The target is the CRISPR type III A-associated protein Csm2 from Galbibacter.

Target sequence: MKNIRQLVSNCREGNKKEIKKFIKELESREKTTPLLEAYSAVATAYKAKIALNPLKKIELLNTYKEAMDTIVEQQKSYEIVFLRFMIEKNIPYGLGLSNNLMQDYTYLTENTKEIEEQDFEESFQKFMNKFMELNRLS

Starting minibinder: EPPTPEERERYQEIYRALQRLKKELKEAEKKGDEEKAEKILRRLEELMRELDELEERHPELGFFAEESQ

Modelled complex:
Amino acid sequence: MKNIRQLVSNCREGNKKEIKKFIKELESREKTTPLLEAYSAVATAYKAKIALNPLKKIELLNTYKEAMDTIVEQQKSYEIVFLRFMIEKNIPYGLGLSNNLMQDYTYLTENTKEIEEQDFEESFQKFMNKFMELNRLS
Amino acid sequence: EPPTPEERERYQEIYRALQRLKKELKEAEKKGDEEKAEKILRRLEELMRELDELEERHPELGFFAEESQ
């Protein structure tokens, strides 16, 4: 998990090279847990970011949405919900795929103790906390 | 120069239209309605050109641009 968390953290700068590294890592893995499935869905969303064709972007984002919503229904954890919040905040709202923002924001702000209870790498904790600080819903 | 409120709204309207038209195109193709499918394709191309122009003028409208700072 350390490597995958580092890779997704590096995608935030919008660097196409880092995004491709993240996608390749998830495409090469068996998805044996809901958490790995969630990161695979995030990789699908980042494929949409780098695709040139807007119709392909929309297809990929719809694929992402179906997968991620199913995964959150199976396992609602701070990390998985954070991943959905991060993607939904950063895709065009006009697509109608960002319908969980308030629900997820509420969950994340009410369950911050899960960060402390889970032994996340310090850099990943900072990544998540900084994202939440910059993306407050009021 | 940042996008105007009108440009921000138009960006979301374009994606809303692209999502709807993609679904309508699939339905037209399933029914074999070639004339309708062609009209939808022309409209999609127009909207995709407008989207590209908005993103060229305002790169901050693109996916994940908000975190670029």
């Amino acid at each position: 998990m350390k490597n995958i968390r580092q890779l997704v953290s590096n995608c935030r700068e919008g660097n196409k090279k880092e995004i491709k590294k993240f996608i390749k890592e998830l495409e090469s893995r068996e998805k044996t847990t809901p958490l790995l499935e969630a990161y695979s869905a995030v990789a699908t969303a980042y494929k949409a970011k780098i695709a040139l064709n807007p119709l392909k972007k929309i297809e990929l984002l719809n694929t992402y949405k179906e997968a991620m919503d199913t995964i959150v229904e199976q396992q609602k954890s701070y990390e998985i919900v954070f991943l959905r919040f991060m993607i939904e905040k950063n895709i065009p709202y006009g697509l109608g795929l960002s319908n969980n923002l308030m629900q997820d924001y509420t969950y994340l702000t009410e369950n911050t103790k899960e960060i402390e209870e889970q032994d996340f790498e310090e850099s990943f904790q900072k990544f998540m906390n900084k994202f939440m600080e910059l993306n407050r819903l009021s | 120069e940042p996008p105007t409120p009108e440009e921000r709204e138009r960006y979301q309207e374009i994606y809303r239209a692209l999502q709807r038209l993609k679904k309508e195109l699939k339905e037209a193709e399933k029914k074999g309605d070639e004339e309708k499918a062609e009209k939808i394709l022309r409209r999609l191309e127009e909207l995709m050109r407008e989207l590209d122009e908005l993103e060229e003028r305002h790169p901050e409208l693109g996916f994940f641009a908000e975190e670029s700072q």

All structures and outcomes described here are computational predictions, not experimental measurements.

The first design made the change Y15F in the binder's first helix, where the tyrosine packed against target I58, P92 and L95. The calculation strongly disfavored it and found no reliable binding pose. Only a hydroxyl had been removed, so its extra reach or polarity may have mattered, although the contacts showed no hydrogen bond to explain this.

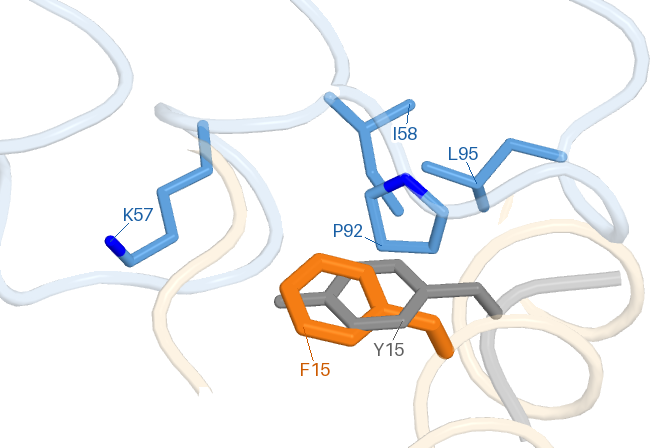
Y15F near target I58, P92 and L95, with the old side chain in gray, the new one in orange and target residues in blue. In every panel, a dashed line is a polar contact in that particular model; the text goes by what most predictions agree on, which may be fewer bonds.

Y15Q replaced the same tyrosine with a flexible amide. This was predicted to destabilize the complex severely, leaving the binder's placement uncertain. Glutamine probably offered too little flat, nonpolar surface to cover target I58, P92 and L95.

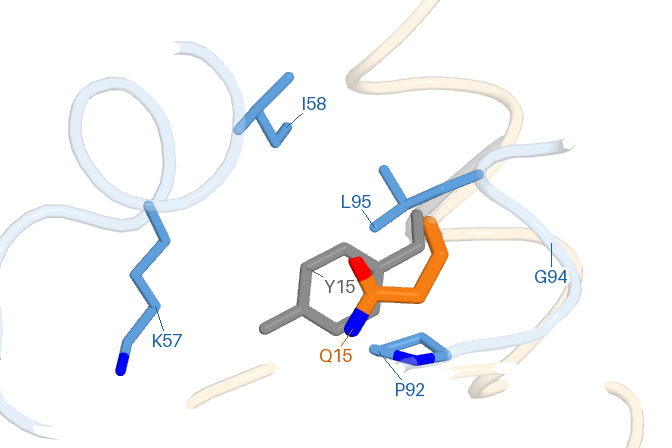
Y15Q beside target I58, P92 and L95.

The next design combined K22F and F63M. Binder K22, in the first helix, had rested against target E59, while F63, in the tail loop, touched target A48, K49, K57, L61 and P92. The modelled interface improved greatly, and this became the running best. F22 reached target I58 as well as E59, and M63 kept the old contacts except K49. Binder Y15 traded I58 for G94, and M48 lost target L55. Extra hydrophobic cover from the ring or a better fit from flexible methionine could have been responsible, but neither change was tested alone.

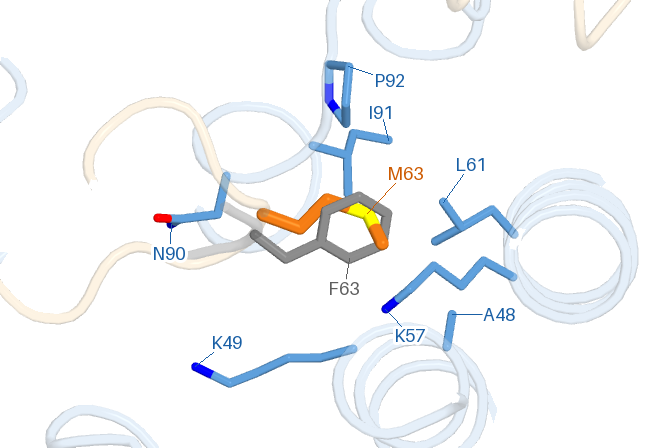
F63M among target A48, K49, K57, L61 and P92.

F22H then altered the ring lying on target I58 and E59. It was heavily disfavored by the calculation, with no dependable pose. A smaller, polar ring may have suited I58 poorly. Polarity alone was not a full explanation, since the starting binder had docked with lysine here.

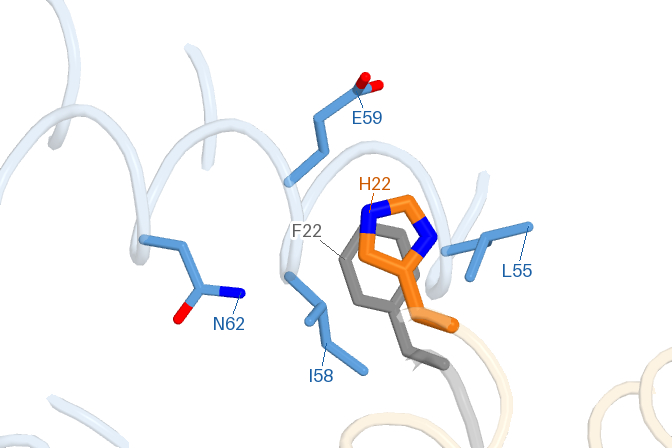
F22H next to target L55, I58 and E59.

In the binder's loop, F64S removed a ring that packed against target Y46, K49, I87, N90 and I91, at a position whose backbone hydrogen-bonded to that of N90. The modelled interface deteriorated sharply, and no convincing arrangement emerged. Serine could in principle make the same backbone bond, which pointed to lost side-chain packing as the cause.

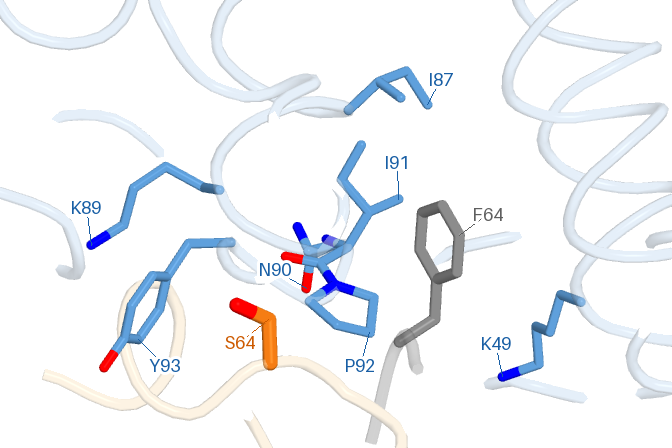
F64S near target K49, I87, N90 and I91.

Y15H changed the binder tyrosine that now touched target P92, G94 and L95. A large destabilization was predicted, and the binder could not be placed with confidence. Histidine is aromatic, but it was probably too small and polar for this patch.

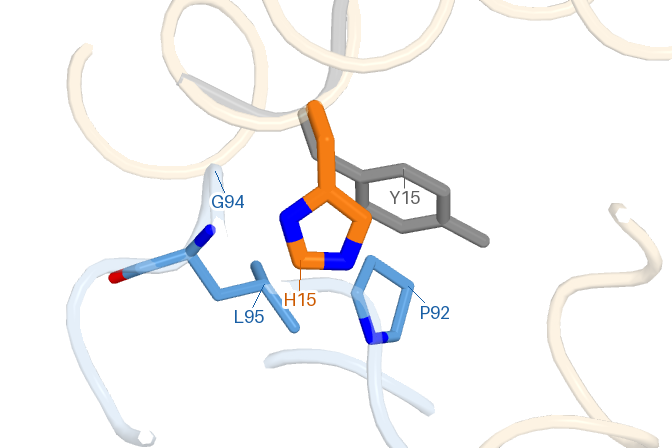
Y15H beside target P92, G94 and L95.

Another design paired E9Q with F64S. Binder E9, in the first helix, had no consistent target contact, whereas F64 sat among target Y46, K49, I87, N90 and I91. The calculation strongly disfavored the pair and gave no trustworthy pose. F64S alone had done the same, so neutralizing E9 evidently did not make up for the missing ring.

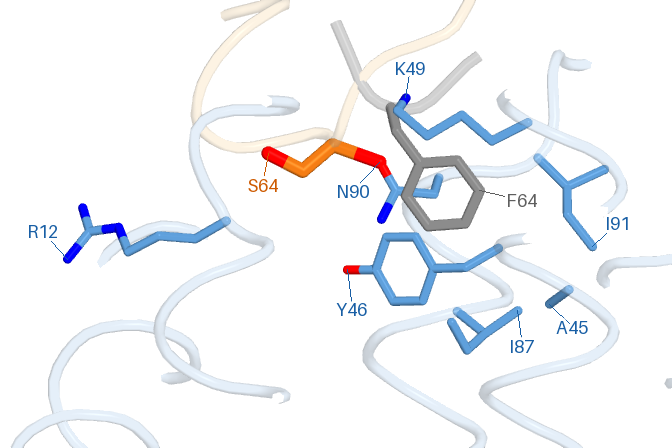
F64S with target Y46, K49, I87, N90 and I91.

M48I changed a methionine in the binder's second helix that touched target P54. It was predicted to stabilize the complex and became the running best. I48 packed against both P54 and L55, while binder E67 gained a salt bridge to target R12 and Y15 lost G94. The branched, less flexible side chain plausibly fitted this small hydrophobic surface more snugly.

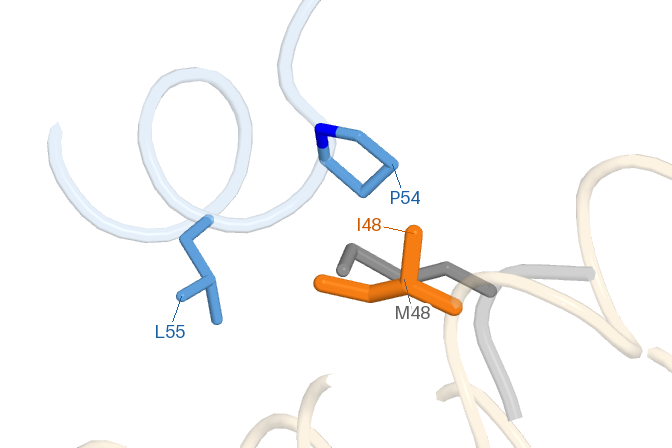
M48I against target P54 and L55.

Q19L and D52M came together. Binder Q19, in the first helix, packed on target L95 and hydrogen-bonded to its backbone and to N62; D52, in the second helix, made no lasting contact. The modelled interface deteriorated badly, leaving no credible pose. Leucine cannot make those hydrogen bonds, which made Q19L the likelier cause, though an effect of D52M could not be excluded.

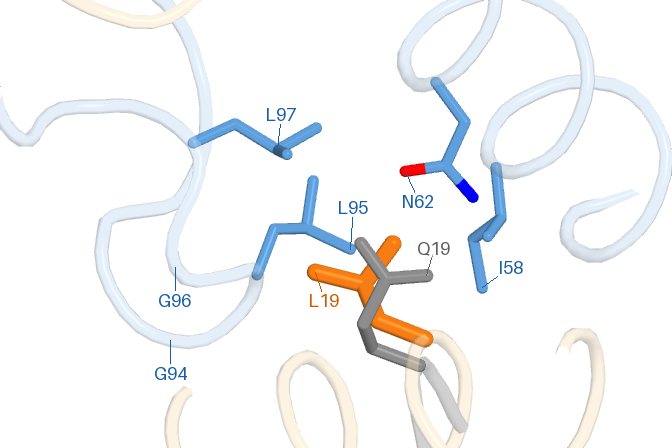
Q19L near target I58, N62 and L95.

Y15Q was then tried on the updated binder, whose tyrosine lay against target I58, P92 and L95. Again the calculation disfavored it by a wide margin and yielded no reliable pose. The changes elsewhere had apparently not relieved the need for a large ring here.

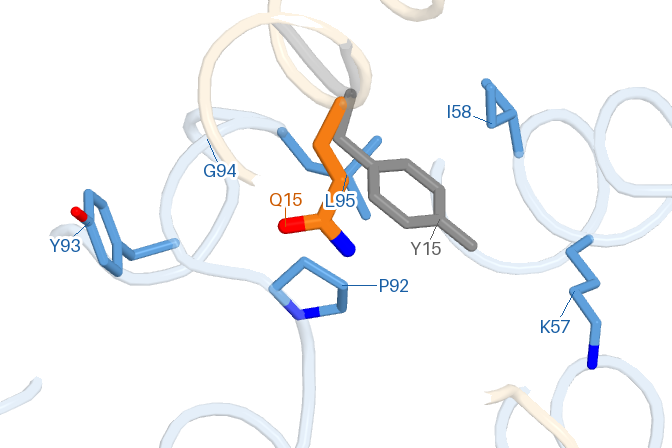
Y15Q among target I58, P92, G94 and L95.

Y15W put an indole in place of that tyrosine on target I58, P92 and L95. The calculation favored it, making it the running best. W15 kept those partners and added target P54 and K57. Binder F22 also gained target L55, while L18 lost I58. Taken with the phenylalanine, histidine and glutamine results, this suggested that the site rewarded a broad aromatic side chain with a long reach.

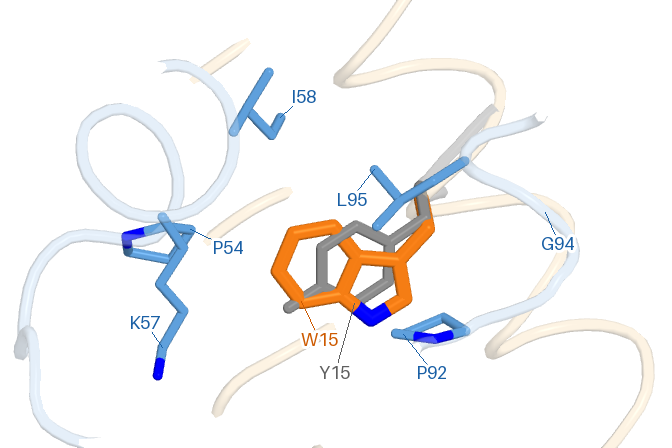
Y15W with target P54, K57, I58, P92 and L95.

R49K and E53A changed residues in the binder's second helix that had no steady contact with the target. Predicted stability was essentially unchanged, and the running best was retained. Neither replacement engaged the target, which probably explained why they mattered so little.

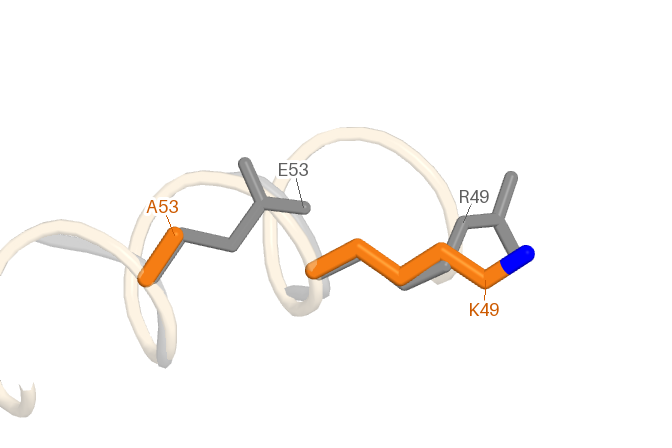
R49K and E53A, with no target residue close enough to be drawn.

The following design carried Q12M and E67Y. Binder Q12, in the first helix, packed on target P92 and Y93 and hydrogen-bonded to the backbone of Y93 and G94. Loop residue E67 packed on target R12 and Y46, formed salt bridges with R12 and K49, and hydrogen-bonded to Y46. The pair was predicted to destabilize the complex greatly. M12 retained only packing on Y93, while Y67 touched target R12, N90 and F131 and made a backbone hydrogen bond with G14. Binder Y11 also lost P92. The new contacts seemingly did not repay the lost polar ones, but the cost could not be assigned to either change.

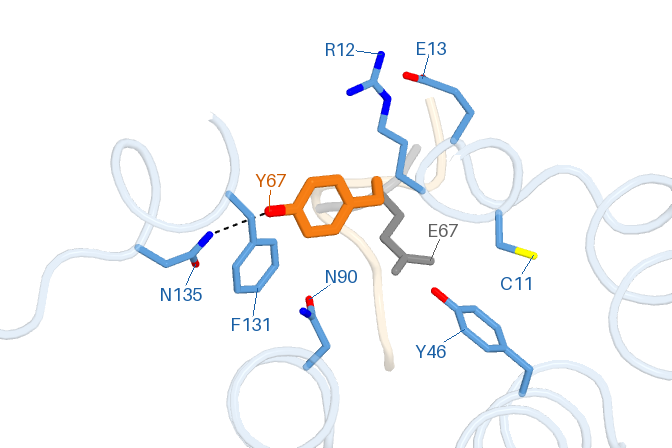
E67Y near target R12, Y46, N90 and F131.

Y11I and Q12I changed neighbors in the binder's first helix. Both had packed on target P92, and Q12 also touched Y93 and bonded to the backbone of Y93 and G94. The modelled interface deteriorated markedly. I11 made no stable contact, I12 only grazed G94, and binder W15 and F22 lost target P54 and L55, respectively. Isoleucine probably lacked the reach for this loop and could not replace the amide's hydrogen bonds, although the two effects were not separated.

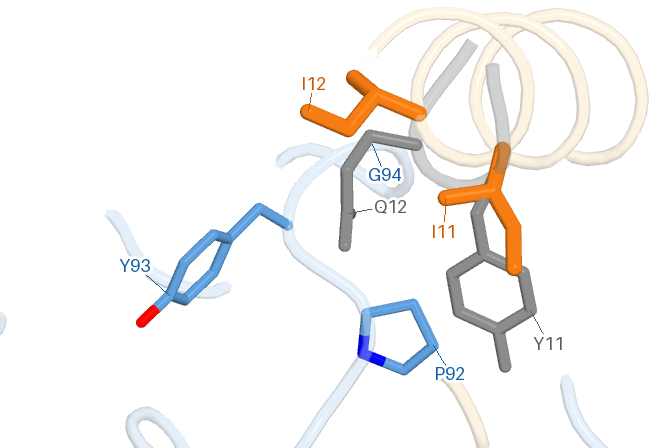
Y11I and Q12I beside target P92, Y93 and G94.

F64H put an imidazole at the binder position nestled among target Y46, K49, I87, N90 and I91. It was strongly disfavored by the calculation. H64 merely brushed K49, without the backbone bond to N90, and binder Y11 and Q12 both lost P92. Binder W15 and R16 gained contacts with target G94, but these apparently could not offset a polar ring's poor fit in the pocket.

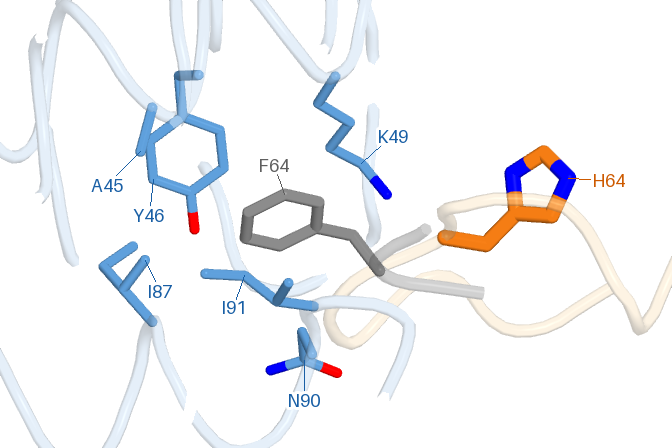
F64H with target Y46, K49, I87, N90 and I91.

F64R placed a long, positively charged side chain at the same site, replacing the ring on target Y46, K49, I87, N90 and I91. The prediction was a much less stable complex. R64 made only glancing contact with target K89 and I91, while binder Q12 lost packing on P92 and E67 lost packing on R12. Like serine and histidine, arginine seemed a poor substitute for a nonpolar ring, and nearby lysines may also have repelled it.

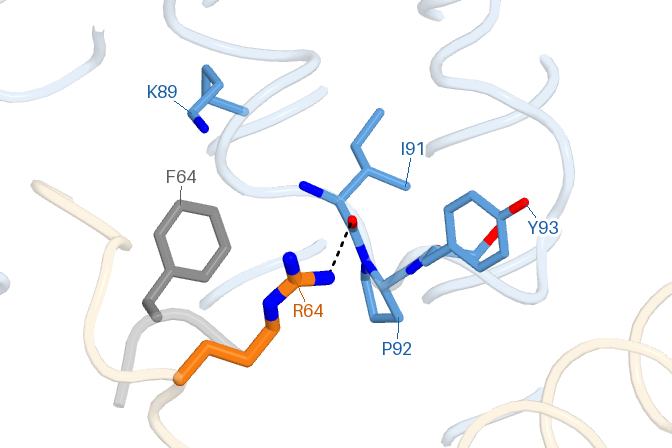
F64R near target K89, I91, P92 and Y93.

The best design overall carried Y15W, K22F, M48I and F63M. It had a confidently modelled interface and was predicted to bind far better than the starting minibinder.

Final sequence: EPPTPEERERYQEIWRALQRLFKELKEAEKKGDEEKAEKILRRLEELIRELDELEERHPELGMFAEESQ

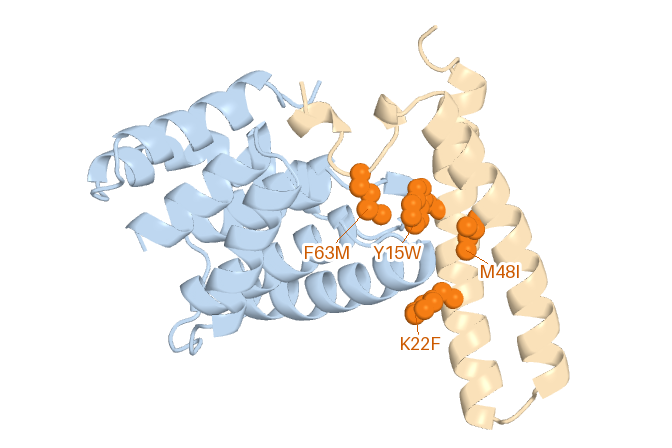
The final complex, with the target in pale blue, the binder in pale orange and side chains that differ from the start as orange spheres.

For this target, the predictions favored large aromatics at two binder positions: tryptophan at 15, spanning target P54, K57, I58, P92 and L95, and phenylalanine at 64, in the pocket by target Y46, I87 and I91. Around them, they favored hydrophobic packing from binder I48 near target P54 and from F22 and M63, which were introduced together.

The favored designs also kept binder Y11 on target P92, Q12 bonded to the backbone of Y93 and G94, Q19 bonded to N62 and the L95 backbone, and E67 paired with R12 and K49. The evidence for these was less direct, because each was changed only alongside another residue. The calculations argued against removing those polar partners, shrinking position 15, putting histidine at 22, or placing a small, polar or positively charged side chain at 64.